# Reshaping a minibinder for a bacterial dehydrogenase domain

Our target was the 3-hydroxyacyl-CoA dehydrogenase C-terminal domain-containing protein from a Solirubrobacterales bacterium.

Target sequence: MVIAGDTMIAEDLRGAAAAAGWDVREPADAEGELAMLCVDCGADPDGPPLQGAPLAILCAQGALADLDSGGSAAGFHALPGSGLVELTRGEGSSPAACAGAERFFASLGRHTAWVGDAPGLVLGRIVCQIVNESAFAVGEGVGCAADVDTGMVLGLNHPRGPLQWADAIGLDHVLAVLDALQEHYREERYRAAPLLRRMVAEGRLGAATGAGFHDHAADCG

Starting binder: GGDYEELIRIIEDFIRVIVKLVVRAVKAGLSVEEFRDLLERELRKYIRLFEEVAEKIEKRRRRRR

This is the structural model for those sequences.
């Protein structure tokens, strides 16, 4: 099993795969070995190639159709705190990539569902917009992050505050999906909140950096 | 497909409206009853629209079969 990328989503998947008993390798450490599946969470395009194995691509910075230059990959989107992994395929997606992705994510205890192709697929597209509207409210001074999260939990029976969920996902991931949706659809609804963009530029990416919409520095361990 | 895209679009429109209502209600200090009344009114509009689109999808699928 090869997992590529340096984001919170990639680290989450490496941890889950190792806990499930997979032999997880970086692309450079798997050279000359045939992996069952390569999972690309945003690998450096100038880095070692993900060759010789079925490929699953994280659909965050684009739709599968935008990201899959080879045309044979499966696409996925997964968020921390969700037991659902969404899968997508194009006309050229290989049976091995599709079956391999489905088997891998099921082995992590995740439910899988095949959905239509888009940046963030379905759940990521929806969650990132909830985060974005909440970020607009914070940035415009309507309420603080805690007030917005409390309102969403109590008023809508939301399972967790959207801004707290954003801190667990990574604000850079949320921004990447929104920017990809904006590029893909060219609609105002996908324009990222100025606060979100500023926080990412400042390196305030959420729980992994000790700060996001909420303060996580007290949880250092 | 295009049929599911239309349903996703309805959900996306609802997200923009409902998040703004929640935040406005928190800032304005609306009572639970006032908030529920506003929410119910907006939700009813989107449920009706969702049902209309879902019915069109079902009619198209039955004709194909």
């Amino acid at each position: 099993m090869v997992i590529a990328g340096d984001t919170m989503i990639a680290e989450d998947l490496r941890g889950a795969a190792a806990a499930a008993g997979w032999d997880v390798r970086e692309p450079a450490d798997a050279e000359g070995e045939l992996a069952m599946l390569c999972v690309d969470c945003g690998a450096d395009p100038d880095g070692p190639p993900l060759q010789g194995a079925p490929l699953a691509i994280l659909c965050a910075q684009g739709a599968l159709a935008d990201l899959d230059s080879g045309g044979s990959a499966a696409g996925f989107h997964a968020l921390p705190g969700s037991g659902l992994v969404e899968l997508t395929r194009g006309e050229g997606s290989s049976p091995a990539a599709c079956a391999g992705a489905e088997r891998f994510f099921a082995s992590l205890g995740r439910h899988t569902a095949w959905v239509g192709d888009a940046p963030g697929l379905v759940l990521g597209r929806i969650v990132c917009q909830i985060v974005n509207e909440s970020a607009f409210a914070v940035g415009e001074g309507v309420g603080c992050a805690a007030d917005v999260d409390t309102g969403m939990v109590l008023g809508l029976n939301h399972p967790r505050g959207p801004l707290q969920w954003a801190d667990a996902i990574g604000l850079d991931h949320v921004l990447a999906v929104l920017d990809a949706l904006q590029e893909h659809y060219r609609e105002e609804r996908y324009r990222a909140a100025p606060l979100l963009r500023r926080m990412v530029a400042e390196g305030r990416l959420g729980a992994a950096t000790g700060a996001g919409f909420h303060d996580h520095a007290a949880d250092c361990g | 497909g295009g049929d599911y895209e239309e349903l996703i679009r309805i959900i996306e429109d609802f997200i923009r409206v409902i998040v703004k209502l929640v935040v406005r209600a928190v800032k304005a200090g609306l009572s639970v009853e006032e908030f529920r009344d506003l929410l119910e009114r907006e939700l009813r509009k989107y449920i009706r629209l969702f049902e209309e689109v879902a019915e069109k999808i079902e009619k198209r699928r039955r004709r194909r079969r």

Every structure here was predicted, and every verdict on binding was computed from those models rather than measured.

## 1. E12A/V19A

We began on the binder's first helix. Glu12 formed salt bridges with the target's Arg125 and Arg189 and hydrogen bonds with its Gln129 and Tyr190, while Val19 rested against the target's Glu133 and Met152.

What E12A/V19A did to predicted binding, relative to the starting design, was reduce it, so the start remained the incumbent. The variant had no reliable pose from which to read contacts. Alanine can neither pair with arginine nor fill valine's space, so either swap could have been responsible.

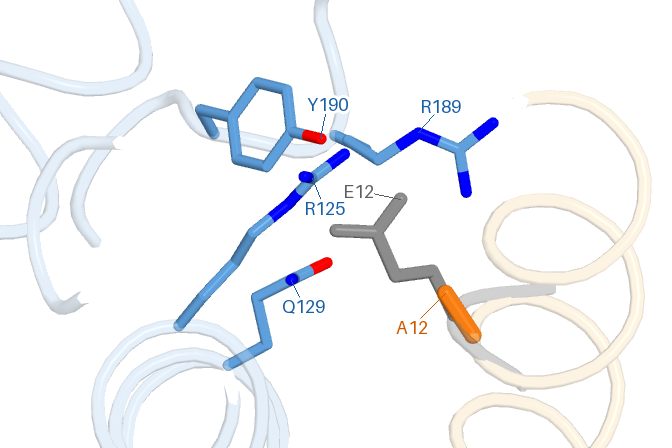
E12A laid onto the starting pose, with the old side chain in gray, the new one in orange, and the target's Arg125, Gln129, Arg189 and Tyr190 in blue. Each close-up shows one of several predicted models, with close polar atoms joined by dashes; a bond that most other predictions lack is treated as absent in the text.

## 2. V19H/L39K

Here the binder's Val19, beside the target's Glu133 and Met152, became histidine. On the second helix, Leu39, which lay against the target's Leu156, became lysine.

In models of the complex, this variant bound about as favorably as the incumbent, which stayed. His19 hydrogen-bonded to the backbone of Glu133 but left Met152. Lys39 met the target's Gly155 and hydrogen-bonded to Asn157 and the Leu154 backbone. Perhaps the polar gains roughly paid for the lost hydrophobic packing.

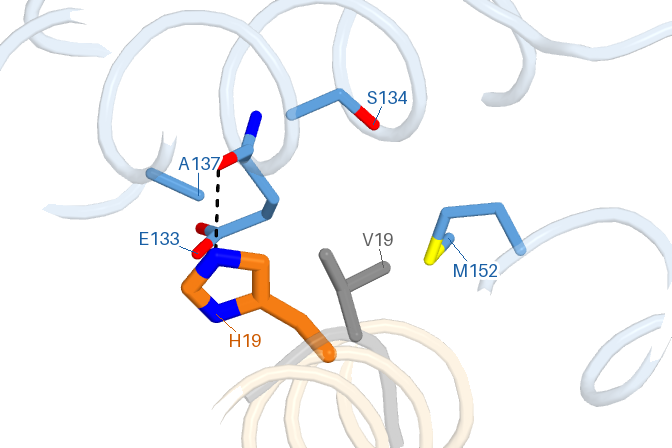
V19H beside the target's Glu133, Ser134, Ala137 and Met152.

## 3. Y4Q/V26Y

Now consider the two ends of the binder's first helix. Tyr4 had no consistent contact with the target, and Val26 only grazed its Asp147 and Gly151.

With Y4Q/V26Y in the binder, the complex was predicted to be more stable, and this variant became the incumbent. Gln4 hydrogen-bonded to the backbone of the target's Gly116 and leaned on Val122. Tyr26 spread across the target's Asp147, Thr150 and Gly151, where glycine leaves room for a ring to lie close to the helix. Both ends had found partners, so we could not divide the credit.

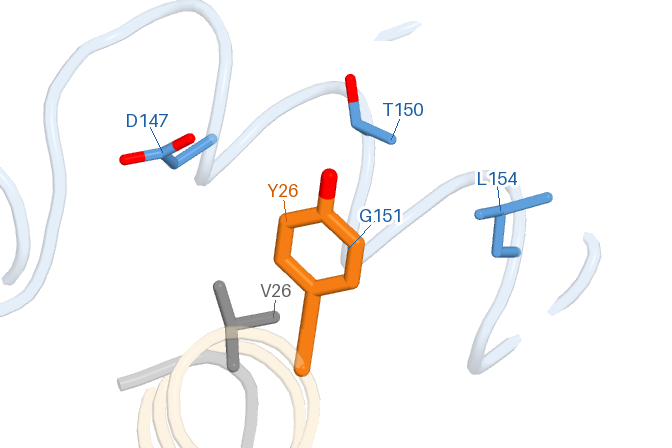
V26Y with the target's Asp147, Thr150, Gly151 and Leu154.

## 4. E5K/E12Q

The binder's Glu5 and Glu12 both paired with the target's Arg125, and Glu12 also engaged Arg189, Gln129 and Tyr190. One swap reversed a charge and the other neutralized one.

Predicted affinity for E5K/E12Q went down sharply. No dependable pose emerged, and the incumbent held. Think about what Arg125 would have faced: its acidic partners gone, and a positive lysine in place of one. That seemed a likely cause, though the swaps were not separated.

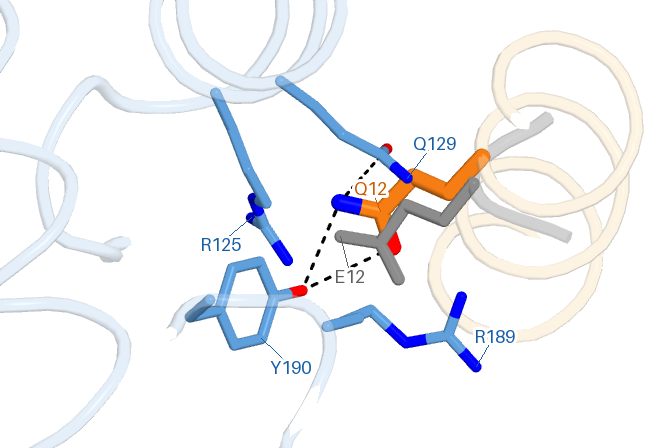
E12Q among the target's Arg125, Gln129, Arg189 and Tyr190.

## 5. I8R

Next came a single swap at the binder's Ile8, which nestled against the target's Val122 and Arg125.

What I8R did to computed binding was reduce it severely, so the incumbent stayed. The model could not place this binder with confidence. Presumably a long, charged side chain was a poor substitute for compact hydrocarbon, especially next to another arginine.

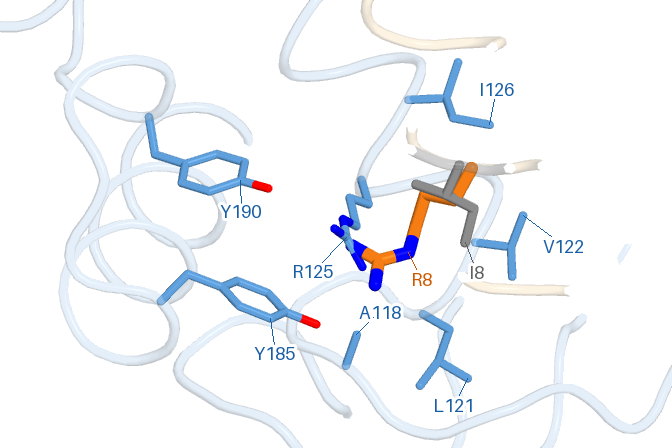
I8R laid onto the incumbent's pose, near the target's Val122, Arg125, Ile126, Tyr185 and Tyr190.

## 6. R9D/R24V

The binder's Arg9 had mixed company: a salt bridge with the target's Glu187, but the like charges of Arg125 and Arg189 close by. Further along the helix, Arg24 touched the target's Val142.

In the predictions, R9D/R24V bound far less favorably than the incumbent and was dropped, without a trustworthy pose. You might have expected aspartate to suit those target arginines. But it also gave up the bridge to Glu187 and might have repelled that residue, while the shorter Val24 may have lost its reach to Val142.

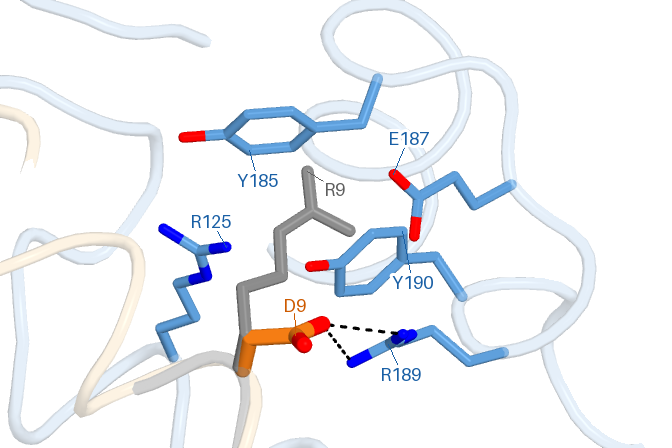
R9D near the target's Arg125, Tyr185, Glu187, Arg189 and Tyr190.

## 7. E12N

This variant changed only the binder's Glu12, the partner of the target's Arg125, Gln129, Arg189 and Tyr190.

Once the binder acquired E12N, the modelled complex was less stable, and we kept the incumbent. Asn12 still touched Gln129 and hydrogen-bonded to Tyr190, but the salt bridges were gone. Because this swap stood alone, it was our cleanest evidence that the site favored glutamate, probably for its charge and reach together.

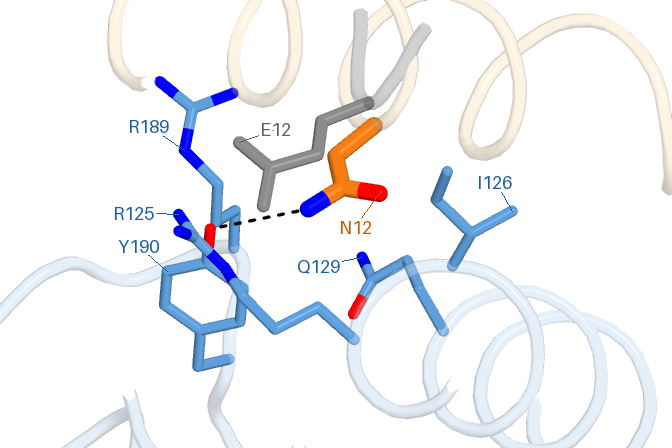
E12N with the target's Arg125, Ile126, Gln129, Arg189 and Tyr190.

## 8. E5D/I11V

Each of these swaps shortened a binder side chain by one carbon. Glu5 had been bridging to the target's Arg125, and Ile11 had been resting on its Ile126.

Predicted affinity for E5D/I11V went up, giving us a new incumbent. Asp5 kept the salt bridge and also settled against the target's Tyr185, forming a hydrogen bond. Val11 still reached Ile126, although the binder's Glu12 lost its hydrogen bond to Gln129. The shorter acid may have been better placed to serve both arginine and tyrosine, but Val11 could have contributed too.

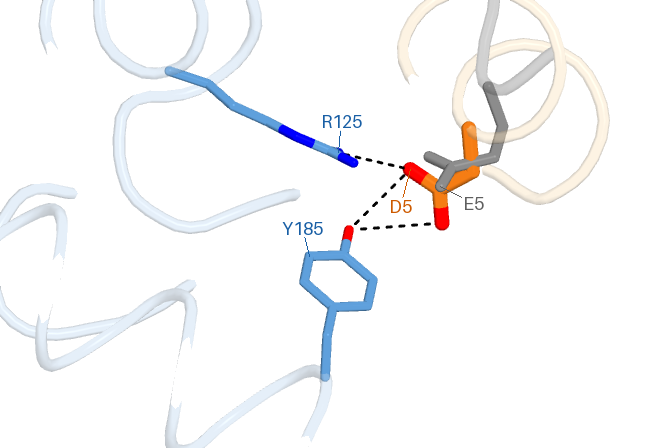
E5D beside the target's Arg125 and Tyr185.

## 9. R9V/V22W

We returned to the binder's Arg9, paired with the target's Glu187 and close to Arg125. Alongside it we changed Val22, which sat against the target's Gly151, Met152 and Leu156.

What R9V/V22W did to expected binding was cut it drastically, and the incumbent stood. Val9 merely brushed Arg125 and Arg189, with no bridge to Glu187. Trp22, for all its size, retained only Gly151. The binder's Lys20 also lost its hold on the target's Phe136, Ala137 and Glu140. Tryptophan may have wedged the helix out of position, though the missing salt bridge was another candidate.

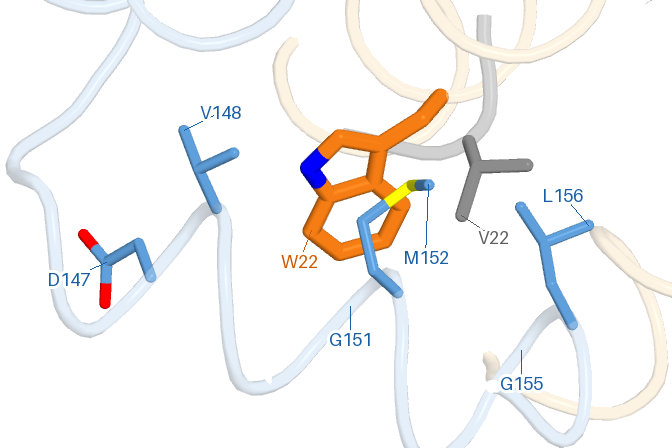
V22W with the target's Gly151, Met152, Gly155 and Leu156.

## 10. I8Y/I15L/R16N

Three binder positions changed together. Ile8 contacted the target's Val122 and Arg125; Ile15 lay across Gln129, Ile130 and Glu133; and Arg16 leaned on Glu133 and Arg189.

In the computed complex, this variant bound much less favorably than the incumbent and was set aside. Its pose was too uncertain to interpret. Tyrosine added bulk, leucine moved a branch point and asparagine removed length and charge, and any of these might have upset the fit.

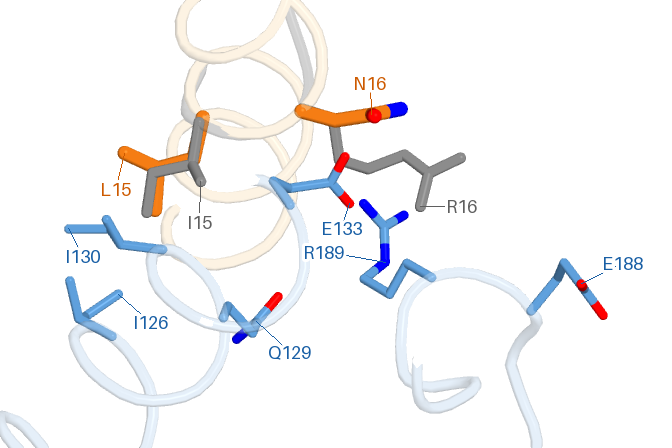
I15L and R16N near the target's Ile126, Gln129, Ile130, Glu133 and Arg189.

## 11. I15T/V19A

Here we stayed in the middle of the binder's first helix, where Ile15 covered the target's Gln129, Ile130 and Glu133, and Val19 met Glu133 and Met152.

With I15T/V19A, the complex was predicted to be far less stable, leaving the incumbent in place. Thr15 kept only Ile130, and Ala19 only Glu133. Again the binder's Lys20 let go of Phe136, Ala137 and Glu140. Shrinking side chains on successive helical turns probably left the center of the interface underfilled.

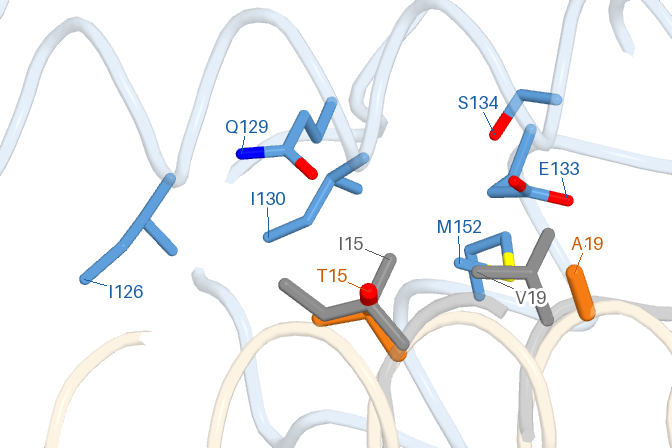
I15T and V19A with the target's Gln129, Ile130, Glu133 and Met152.

## 12. I8F

What about phenylalanine in place of the binder's Ile8, against the target's Val122 and Arg125?

Predicted affinity for I8F went down, so the incumbent remained. Phe8 actually kept those partners and added the target's Ile126. Notice its neighbors on the binder, though: Gln4 lost Val122, and Ile15 shifted from Gln129 toward Ile126. The ring may have made room for itself at their expense. Touching more of the target did not guarantee a better fit.

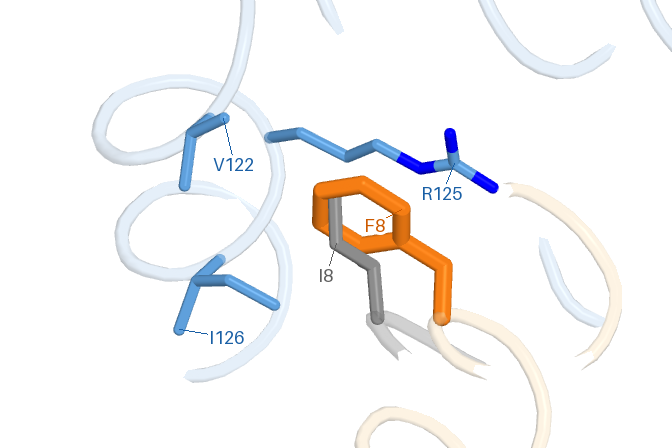
I8F against the target's Val122, Arg125 and Ile126.

## 13. I8V/K27R

This time the binder's Ile8, beside the target's Val122 and Arg125, became valine. Lys27, which formed a salt bridge with the target's Asp147, became arginine.

What I8V/K27R did to predicted binding was essentially nothing, and the incumbent stayed. Val8 held on to Arg125 but lost Val122. Arg27 preserved the bridge and added a hydrogen bond to the backbone of the target's Val142. Either both swaps were tolerated, or a gain offset a loss.

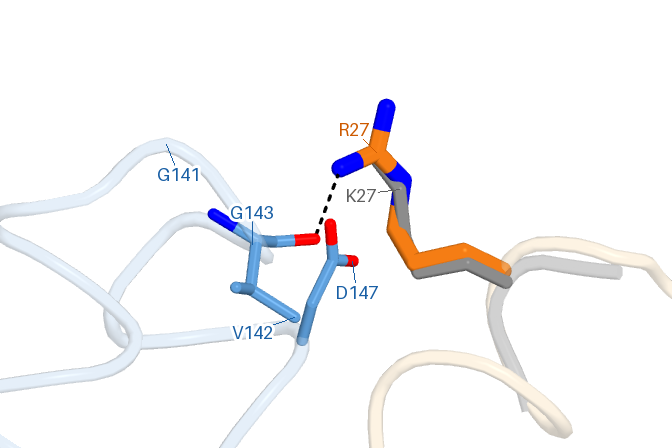
K27R near the target's Gly141, Val142, Gly143 and Asp147.

## 14. F35M

Over on the binder's second helix, Phe35 rested against the target's Gly155.

In the models, F35M bound more favorably than the incumbent and took its place. Met35 kept the same partner, so you had to look at its neighbors. The binder's Val32 now touched the target's Leu154, while Arg36 met Gly155 and hydrogen-bonded to the Leu154 backbone. Replacing a rigid ring with a flexible chain plausibly let the second helix settle closer.

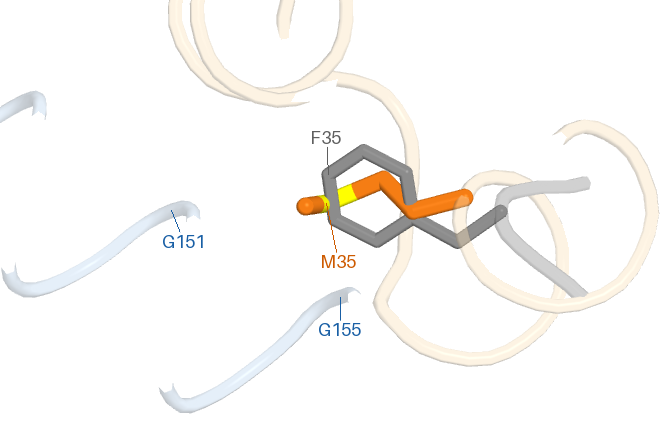
F35M beside the target's Gly151 and Gly155.

## 15. I10V/V22A/I47Q

Of these binder residues, only Val22 had steady contacts, with the target's Gly151 and Leu156. Ile10 was on the first helix and Ile47 on the second.

With I10V/V22A/I47Q, the complex was expected to be more stable, and this variant became the incumbent. Val10 and Gln47 stayed clear of the interface, and Ala22 only skimmed Gly151 and Met152. The binder's Lys20 gained a salt bridge with the target's Glu133, while Ile15 lost touch with that residue. A smaller residue at 22 may have eased the approach, but the contacts did not really explain the gain.

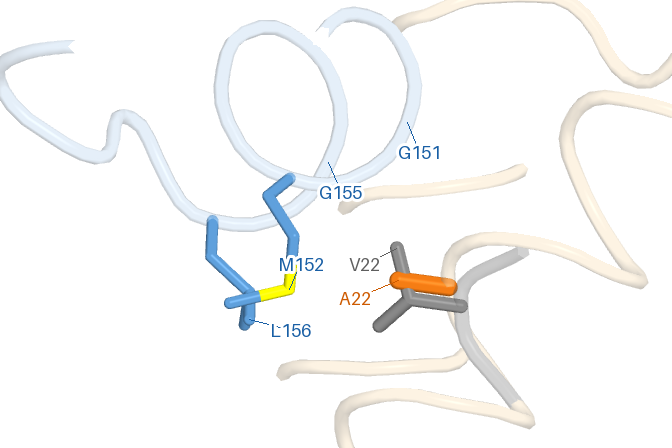
V22A with the target's Gly151, Met152, Gly155 and Leu156.

## What this target wants from a binder

That incumbent was the best design overall. It carried Y4Q/E5D/I10V/I11V/V22A/V26Y/F35M/I47Q, had a confidently modelled interface, and was predicted to bind far better than the start.

Final binder: GGDQDELIRVVEDFIRVIVKLAVRAYKAGLSVEEMRDLLERELRKYQRLFEEVAEKIEKRRRRRR

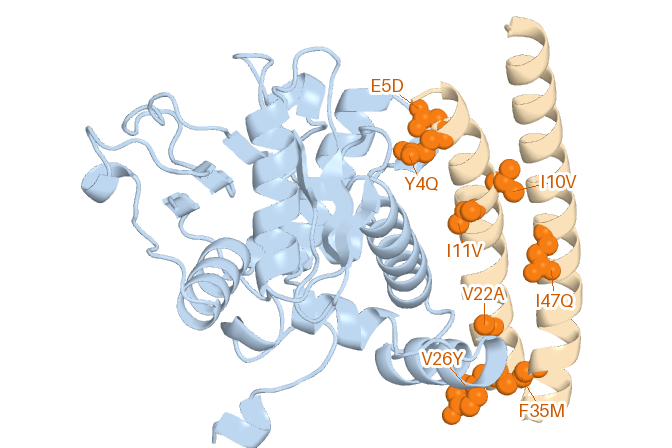
The whole final complex, with the target in pale blue, the binder in pale orange, and side chains that differ from the start as orange spheres.

So what should you take away? The predictions favored binder acids facing the target's Arg125 and Arg189: Asp5, Asp13 and, with the most direct evidence, Glu12. They also favored keeping basic partners for the target's acids, with Arg9 at Glu187, Lys20 at Glu133 and Glu140, and lysine or arginine at 27 for Asp147.

Along the binder's first helix, they favored modest aliphatic side chains at 8, 11, 15 and 19, over the target's Val122, Ile126, Ile130 and Met152. At the ends, the preferred design had Gln4 reaching the target's Gly116 backbone and Tyr26 lying across Gly151. Near the target's Gly151 to Leu156 stretch, a small residue at binder position 22 and a flexible methionine at 35 fared well.

The predictions argued most directly against arginine or phenylalanine at 8 and asparagine at 12. More tentatively, since these swaps came in combinations, they discouraged lysine at 5, giving up Arg9, shrinking 15 and 19 together, and tryptophan at 22.